# Designing a minibinder against a Sesamum PUM-HD protein

The target was a PUM-HD domain-containing protein from Sesamum, and the sequence used may represent a single domain of it. The binding site was a mostly helical surface with an adjoining loop.

Target sequence: MLVDECEGPQLDSLVGRILSRGKYFLSAAFAKKGAISIIKLIRKVKKSSPHAMAMTTVLSTRFMDIMTHPTTRDVILQCLILFPRQPNEVLYEKVILHFHDLAIDEVGCGSLIYCIALIGGDQRVRLLDQIADVSDFLLYDPYGNYVVQNLLGLNNESAAK

The starting design was an 83-residue helical minibinder: HKTMGEKNAETFRELFDVFDRRLIKKGKDKEVEALKDLKKRFLDALSIVVNSKDKKEKEKAHKEAFVYLAELFFLRKKALASN

Predicted starting complex, target first:
Amino acid sequence: MLVDECEGPQLDSLVGRILSRGKYFLSAAFAKKGAISIIKLIRKVKKSSPHAMAMTTVLSTRFMDIMTHPTTRDVILQCLILFPRQPNEVLYEKVILHFHDLAIDEVGCGSLIYCIALIGGDQRVRLLDQIADVSDFLLYDPYGNYVVQNLLGLNNESAAK
Amino acid sequence: HKTMGEKNAETFRELFDVFDRRLIKKGKDKEVEALKDLKKRFLDALSIVVNSKDKKEKEKAHKEAFVYLAELFFLRKKALASN
């Protein structure tokens, strides 16, 4: 993919293909080099809400497969970091919907930590309400505990659970 | 302009606001009041984790913060289950 060479009308055409053929885009996201190319595209379109919205909409259809994959998760995480709030709302709805499944997953728990740091607005309140509701389960699950310990300041540090 | 530790402390304060809202809706205002001291102990311990330069002090505070948080979640769950 020649993302670095696409500008203006060429970029609009590429994003239009992504919107109409999301299965090909998603297949590329799970390929090692495809994910890198998609992250470059995210950086190029980050200032355009229509392009960002098209991408997050497509990514949301395989949200859990992506967020629990050790390398592909970076595609969504870069969207959350680089895009404005509005295009990312569809992804944050998936975070809230799948909170429990993310929290107990070996890869997903790390993805969730980034989501907690980045989520804002009324979606943040809703996510925190979910955390409050399942708090004792979260504290004692091996991966849920890691999320809690990270929030308490456990970075790369020695305190055991 | 906040550190990760300061952002995490803010997250816990927001969590406690949501935490209390559910209790207040169920008429458990006394329970919210009863938990205030434990929340303060938790946030004080977390502040030590974030700000102290003494490794032993940070480790002790970290363990205390986890215990207080576990107690807060337990007591909240108990309060929500009671009539």
């Amino acid at each position: 993919m020649l993302v670095d060479e696409c500008e203006g009308p060429q970029l609009d055409s590429l994003v239009g293909r992504i919107l109409s053929r999301g299965k090909y885009f998603l297949s590329a996201a799970f390929a090692k080099k495809g994910a890198i190319s998609i992250i470059k595209l995210i950086r190029k379109v980050k200032k355009s809400s229509p392009h960002a919205m098209a991408m997050t909409t497509v990514l949301s259809t395989r949200f859990m497969d992506i967020m629990t994959h050790p390398t592909t998760r970076d595609v969504i995480l870069q969207c959350l970091i680089l895009f404005p709030r509005q295009p990312n709302e569809v992804l944050y709805e998936k975070v809230i919907l799948h909170f429990h499944d993310l929290a107990i997953d070996e890869v997903g728990c790390g993805s969730l930590i980034y989501c907690i740091a980045l989520i804002g607005g009324d979606q943040r309140v809703r996510l925190l309400d979910q955390i409050a509701d399942v708090s004792d389960f979260l504290l004692y699950d091996p991966y849920g505990n890691y999320v809690v310990q990270n929030l308490l300041g456990l970075n790369n540090e020695s305190a055991a659970k | 302009h906040k550190t990760m530790g300061e952002k995490n402390a803010e997250t816990f304060r927001e969590l406690f606001d949501v935490f209390d809202r559910r209790l207040i809706k169920k008429g458990k205002d006394k329970e919210v009041e009863a938990l205030k001291d434990l929340k303060k102990r938790f946030l004080d311990a977390l502040s030590i984790v974030v700000n102290s330069k003494d490794k032993k002090e940070k480790e002790k505070a970290h363990k205390e913060a986890f215990v207080y948080l576990a107690e807060l979640f337990f007591l909240r769950k108990k309060a929500l289950a009671s009539n």

All structures and binding effects described here were predicted by computation, and none was measured. Each trial edited the best binder so far, called the template, and was compared with it. Residues numbered above 100 belong to the target, and the rest to the binder.

## Trial 1: Phe74Lys

Phe74Lys outperformed the starting design in silico and became the template. Neither side chain at this helix 3 position touched the target consistently, so contacts did not explain the gain. Lysine may simply have suited a position outside the interface better than a hydrophobic ring.

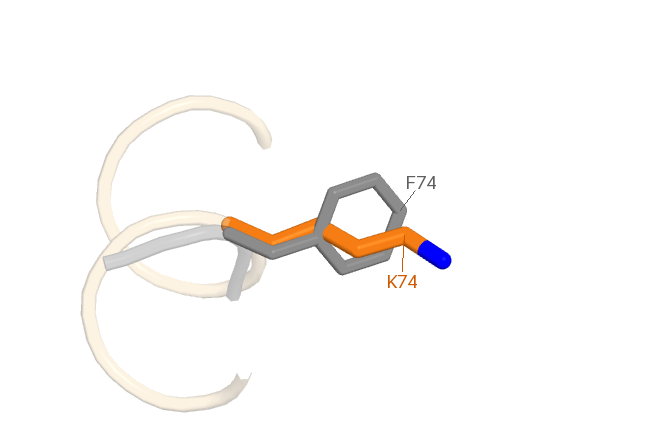
Phe74Lys, with the old side chain gray and the new one orange; target residues, blue in other close-ups, are too distant to appear. These views use one predicted model apiece and draw its polar contacts as dashes; some don't hold up in repeat predictions, and the text doesn't count them.

## Trial 2: Asn8Phe

Asn8Phe underperformed the template by a wide margin. In helix 1, asparagine had hydrogen-bonded to the backbone of target Asn150 and Leu151. Phenylalanine touched both and reached Ile113 and Ala117, but its ring could not form those bonds, and the added packing apparently did not compensate.

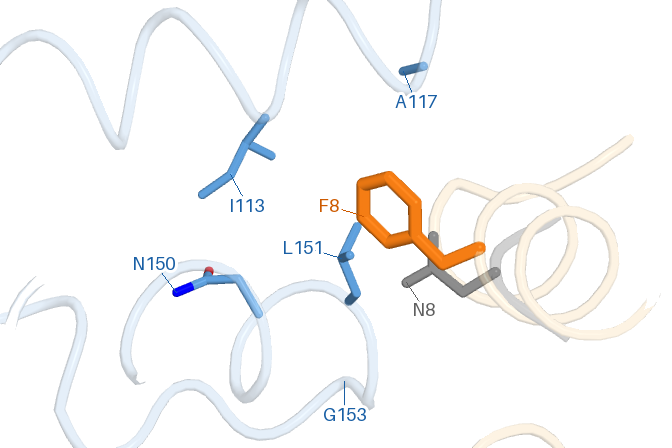
Asn8Phe beside target Ile113, Ala117, Asn150 and Leu151.

## Trial 3: Val18Trp and Arg76Asn

Together, Val18Trp and Arg76Asn greatly underperformed in silico. Val18 in helix 1 had rested against target Leu128 and Asp129, while Arg76 in helix 3 had bonded to the Ala132 backbone and paired with Asp133. The variant could not be placed reliably on the target, and neither edit could be blamed alone.

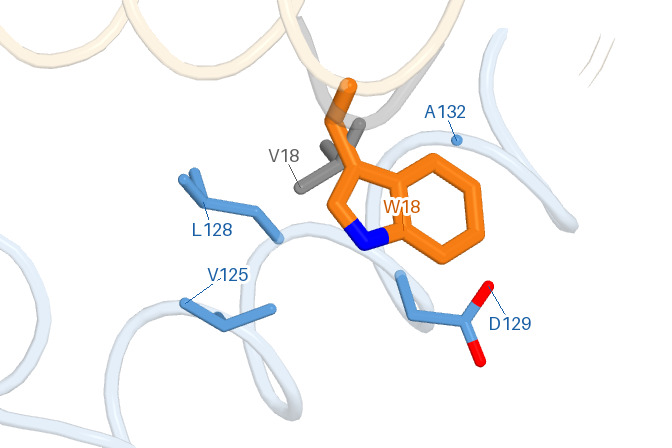
Val18Trp with target Val125, Leu128, Asp129 and Ala132.

## Trial 4: Leu69Gln

With Leu69Gln, the binder underperformed severely. Leu69 in helix 3 had only grazed target Val148 and Leu152, yet its replacement left the binding arrangement uncertain. A polar amide may have been poorly tolerated beside these hydrophobic residues.

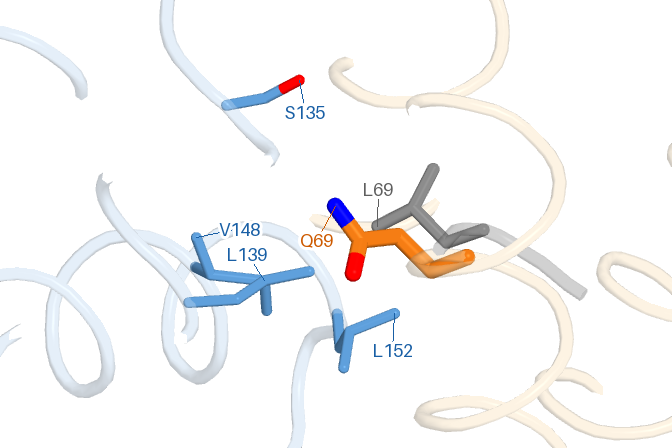
Leu69Gln near target Ser135, Leu139, Val148 and Leu152.

## Trial 5: Thr11Phe

Thr11Phe outperformed the template in silico and was carried forward. Threonine in helix 1 had hydrogen-bonded to target Arg124, whereas phenylalanine nestled against Ile116, Leu128, Ile131 and Leu151. Covering this hydrophobic patch was probably worth more than the lost bond.

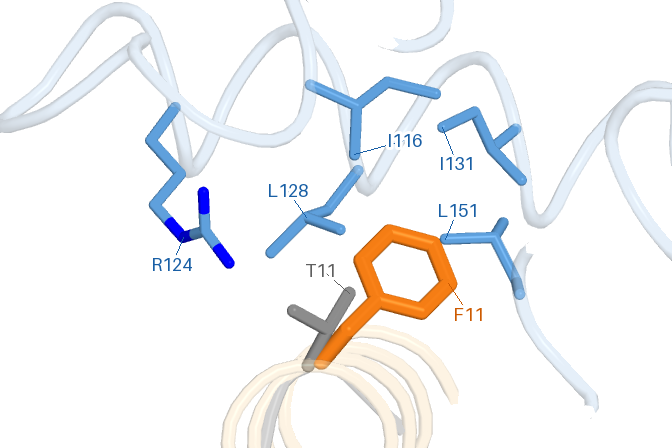
Thr11Phe among target Ile116, Arg124, Leu128, Ile131 and Leu151.

## Trial 6: Leu15Tyr

The Leu15Tyr variant underperformed heavily. Leucine, a turn further along helix 1, had fitted against target Leu128, Ile131 and Ala132. No dependable complex emerged with tyrosine, perhaps because this spot could not accommodate a larger ring with a polar tip.

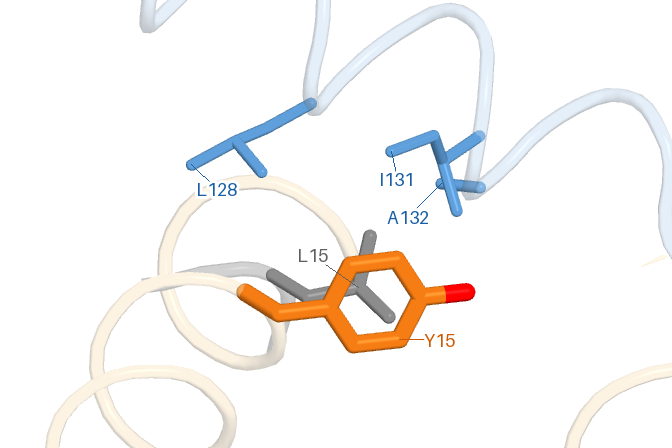
Leu15Tyr beside target Leu128, Ile131 and Ala132.

## Trial 7: His62Tyr

His62Tyr roughly matched the template and was not kept. Histidine in helix 3 had hydrogen-bonded to target Gln149 and touched Leu152 and Leu154. Tyrosine lay against the same residues without the bond, and binder Phe66 lost contact with Leu152. The larger ring's packing may have offset these losses.

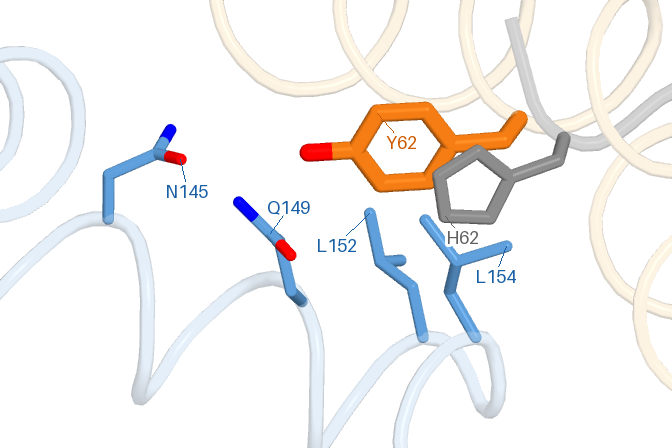
His62Tyr with target Asn145, Gln149, Leu152 and Leu154.

## Trial 8: Arg22Phe and Arg76Lys

Combining Arg22Phe with Arg76Lys left performance about level, so the template stood. In helix 1, position 22 exchanged salt bridges to target Asp129 and Asp133 for packing against them and Ala132. Lys76 kept the Ala132 backbone bond and added a bond to Ser135, but lacked the bridge to Asp133. The lost bridges seemed replaceable, at least in this combination.

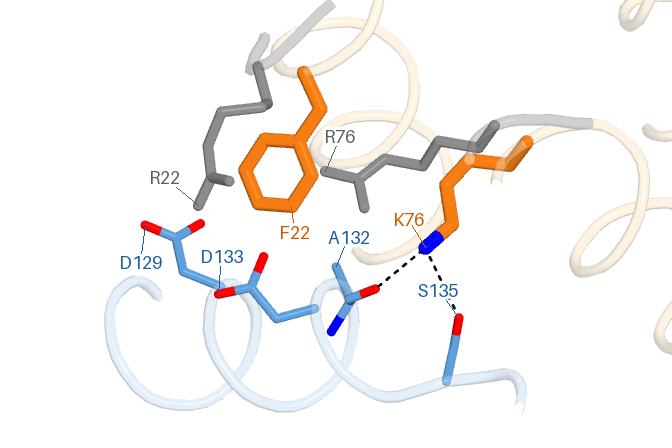
Arg22Phe and Arg76Lys near target Asp129, Ala132, Asp133 and Ser135.

## Trial 9: Phe12Tyr

Phe12Tyr underperformed sharply in silico. Either ring at this helix 1 position lay against target Leu151 and Leu152, so the contacts offered no explanation. One possibility was the cost of burying the added hydroxyl without a hydrogen-bonding partner.

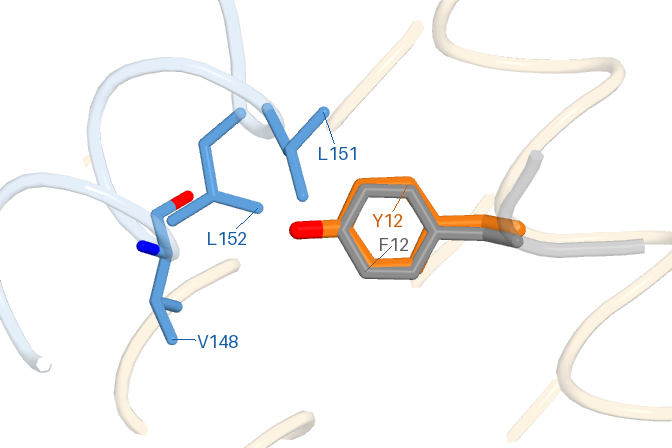
Phe12Tyr beside target Val148, Leu151 and Leu152.

## Trial 10: Phe73Leu

The binder carrying Phe73Leu underperformed the template. Leucine retained the helix 3 contacts with target Ser135 and Leu139, but presumably covered them less fully than the ring. Helix 1 also gained some contacts, while its Val18 lost those with target Leu128 and Asp129.

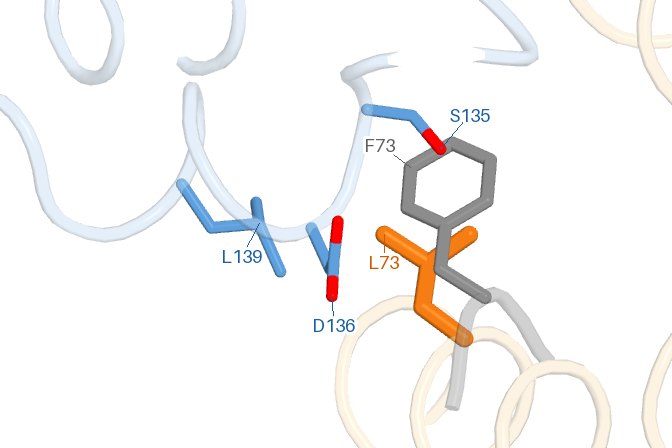
Phe73Leu with target Ser135, Asp136 and Leu139.

## Trial 11: Met4Leu and Leu69Gln

Paired, Met4Leu and Leu69Gln underperformed by a large margin. Met4 in helix 1 had leaned on target Asn156, which leucine only brushed. Gln69 met target Val148, and binder His62 lost its bond to Gln149. Given trial 4, Leu69Gln could have accounted for the decline, leaving the effect of Met4Leu unknown.

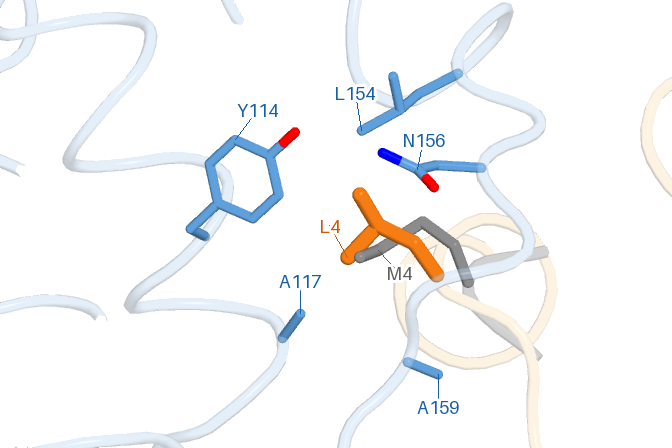
Met4Leu near target Ala117, Asn156 and Ala159, with the old binder superimposed on the new pose.

## Trial 12: Glu14Asp and Lys77Tyr

Glu14Asp with Lys77Tyr greatly underperformed. In helix 1, the shorter aspartate preserved the salt bridge to target Arg124 and touched Leu128. In helix 3, tyrosine scarcely reached target Asp136, with which lysine had formed a salt bridge. Losing that charge pair was a plausible cause, although neither edit was tested alone.

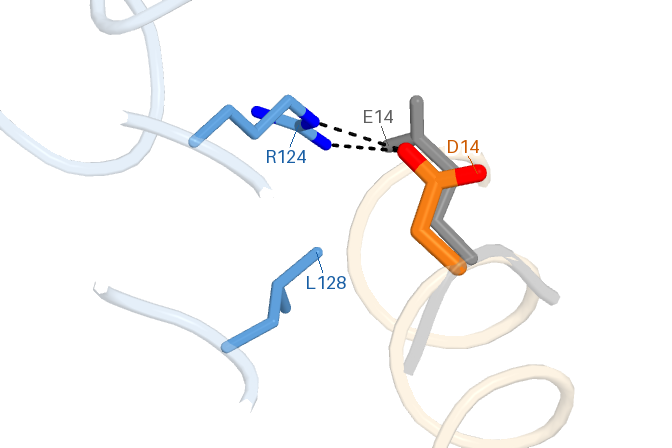
Glu14Asp beside target Arg124 and Leu128.

## Trial 13: Glu14Lys and Leu15Ile

The Glu14Lys and Leu15Ile variant underperformed severely in silico, and its position on the target could not be predicted with confidence. Lysine put a positive charge where glutamate had paired with target Arg124. Isoleucine branched closer to the backbone where leucine had met Leu128, Ile131 and Ala132. Repulsion, poor fit or both could have been responsible.

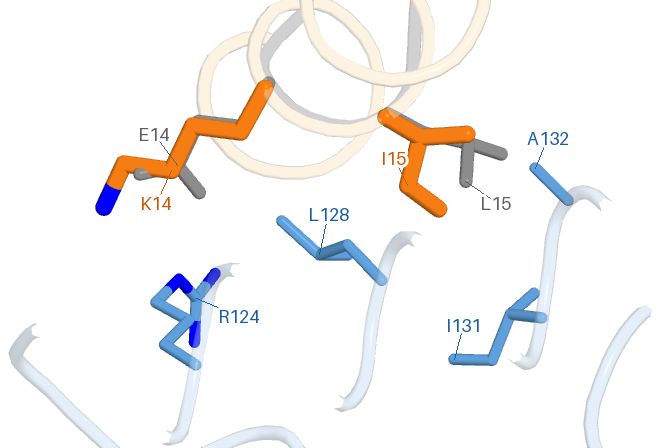
Glu14Lys and Leu15Ile, superimposed on the earlier design's pose, with target Arg124, Leu128, Ile131 and Ala132.

## Trial 14: Ala70Leu

Ala70Leu underperformed heavily. Alanine in helix 3 had made only glancing contact with target Leu139 and Tyr140. Leucine pressed against Leu139, while binder Phe66 lost its own contact there, suggesting that the extra bulk displaced a useful neighbor.

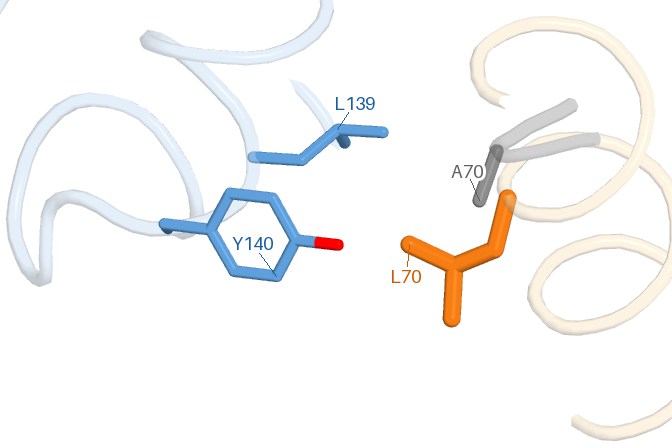
Ala70Leu beside target Leu139 and Tyr140.

## Trial 15: Asn8Asp

With Asn8Asp, the design underperformed in silico. Aspartate still touched target Leu151 and bonded to the Gly153 backbone, but lost the hydrogen bonds to Asn156 and to the backbone of Asn150 and Leu151. Like phenylalanine in trial 2, it lacked a side-chain donor, which suggested that the amide of asparagine mattered.

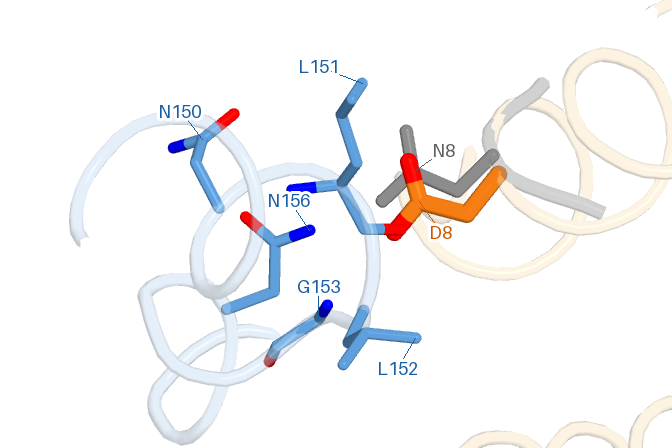
Asn8Asp among target Asn150, Leu151, Gly153 and Asn156.

## Trial 16: Phe11Met and Val18Met

Phe11Met and Val18Met together underperformed by a wide margin. Phe11 had covered the hydrophobic patch around target Ile131, and Val18 had touched Leu128 and Asp129. Flexible methionines may have fitted less snugly, but no trustworthy complex was predicted and the effects could not be separated.

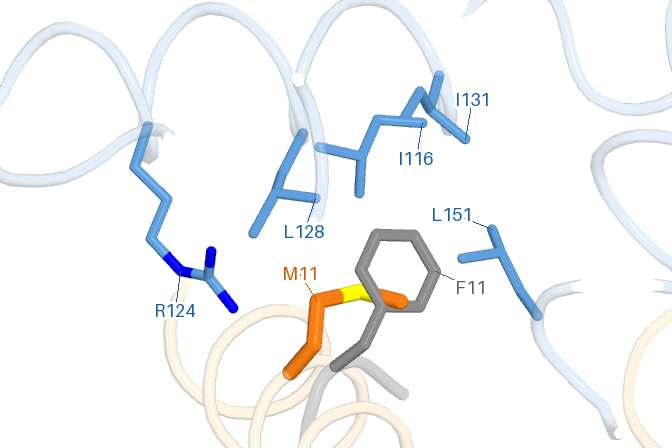
Phe11Met with target Ile116, Leu128, Ile131 and Leu151.

## Trial 17: Arg76Phe and Lys77Arg

Arg76Phe with Lys77Arg far outperformed the template in silico, and both edits were kept. Phe76 gave up arginine's bonds to target Ala132 and Asp133 and made no lasting target contact. Arg77 retained the salt bridge to Asp136 and also lay against it. On helix 1, Glu14 gained contact with target Leu128, as did Val18 and Phe19 with Ala132. Closer seating may have helped, but similar gains appeared in discarded variants, and neither edit could be credited alone.

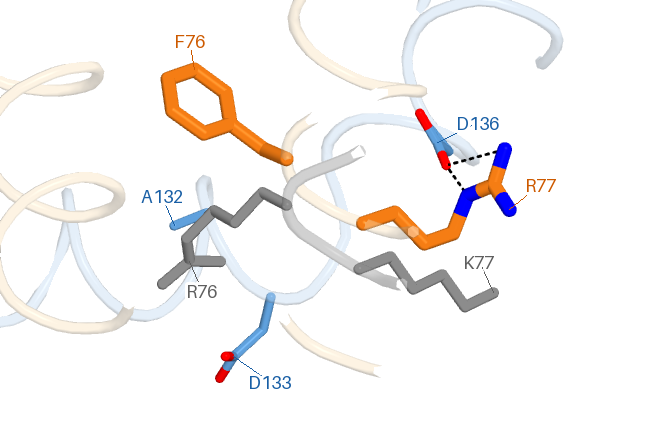
Arg76Phe and Lys77Arg near target Ala132, Asp133 and Asp136.

## Trial 18: His62Tyr

Repeated on the new template, His62Tyr underperformed and was dropped. Tyrosine again replaced the hydrogen bond to target Gln149 with packing against Gln149, Leu152 and Leu154. This time binder Phe66 lost contact with Gln149. The contrast with trial 7 suggested that the cost of this exchange depended on the surrounding interface.

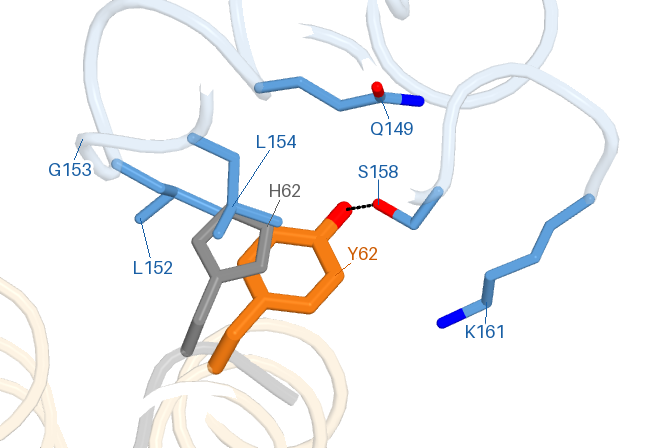
His62Tyr beside target Gln149, Leu152, Gly153 and Leu154.

## The final design

The best design came from trial 17 and carried Thr11Phe, Phe74Lys, Arg76Phe and Lys77Arg. It far outperformed the starting design in silico, and its interface was predicted with confidence.

Final sequence: HKTMGEKNAEFFRELFDVFDRRLIKKGKDKEVEALKDLKKRFLDALSIVVNSKDKKEKEKAHKEAFVYLAELFKLFRKALASN

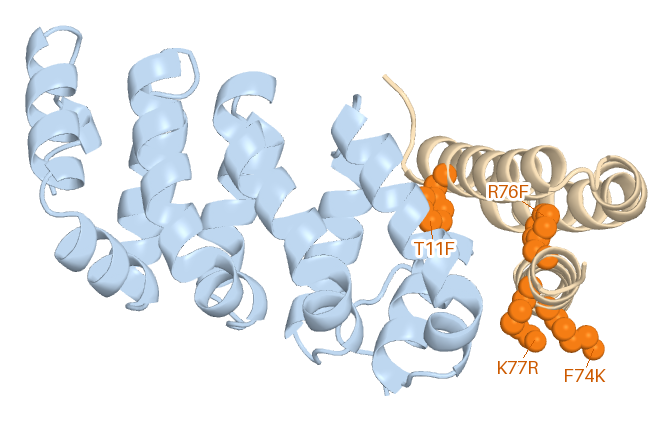
The final complex, with the target pale blue, the binder pale orange and side chains that differ from the start as orange spheres.

## What this target wants from a binder

The predictions favored a closely fitted hydrophobic center. On binder helix 1, Phe11, Phe12 and Leu15 covered the target surface around Leu128, Ile131, Leu151 and Leu152. Binder Phe42, Leu46, Phe66 and Leu69 gathered around target Leu152, while Phe66 and Phe73 covered Leu139.

At the rim, the favored design had an amide at position 8 for the target backbone, histidine at 62 for Gln149, an acid at 14 for Arg124 and a positive charge at 77 for Asp136. The evidence for those charges came from paired edits. Positions 22 and 76 appeared more tolerant, and lysine was preferred to phenylalanine at 74, outside the interface.

The predictions disfavored polar groups at binder positions 12, 15 and 69, extra bulk at 70, leucine in place of the ring at 73 and loss of the amide at 8. Added contacts alone were an unreliable guide to better predicted binding.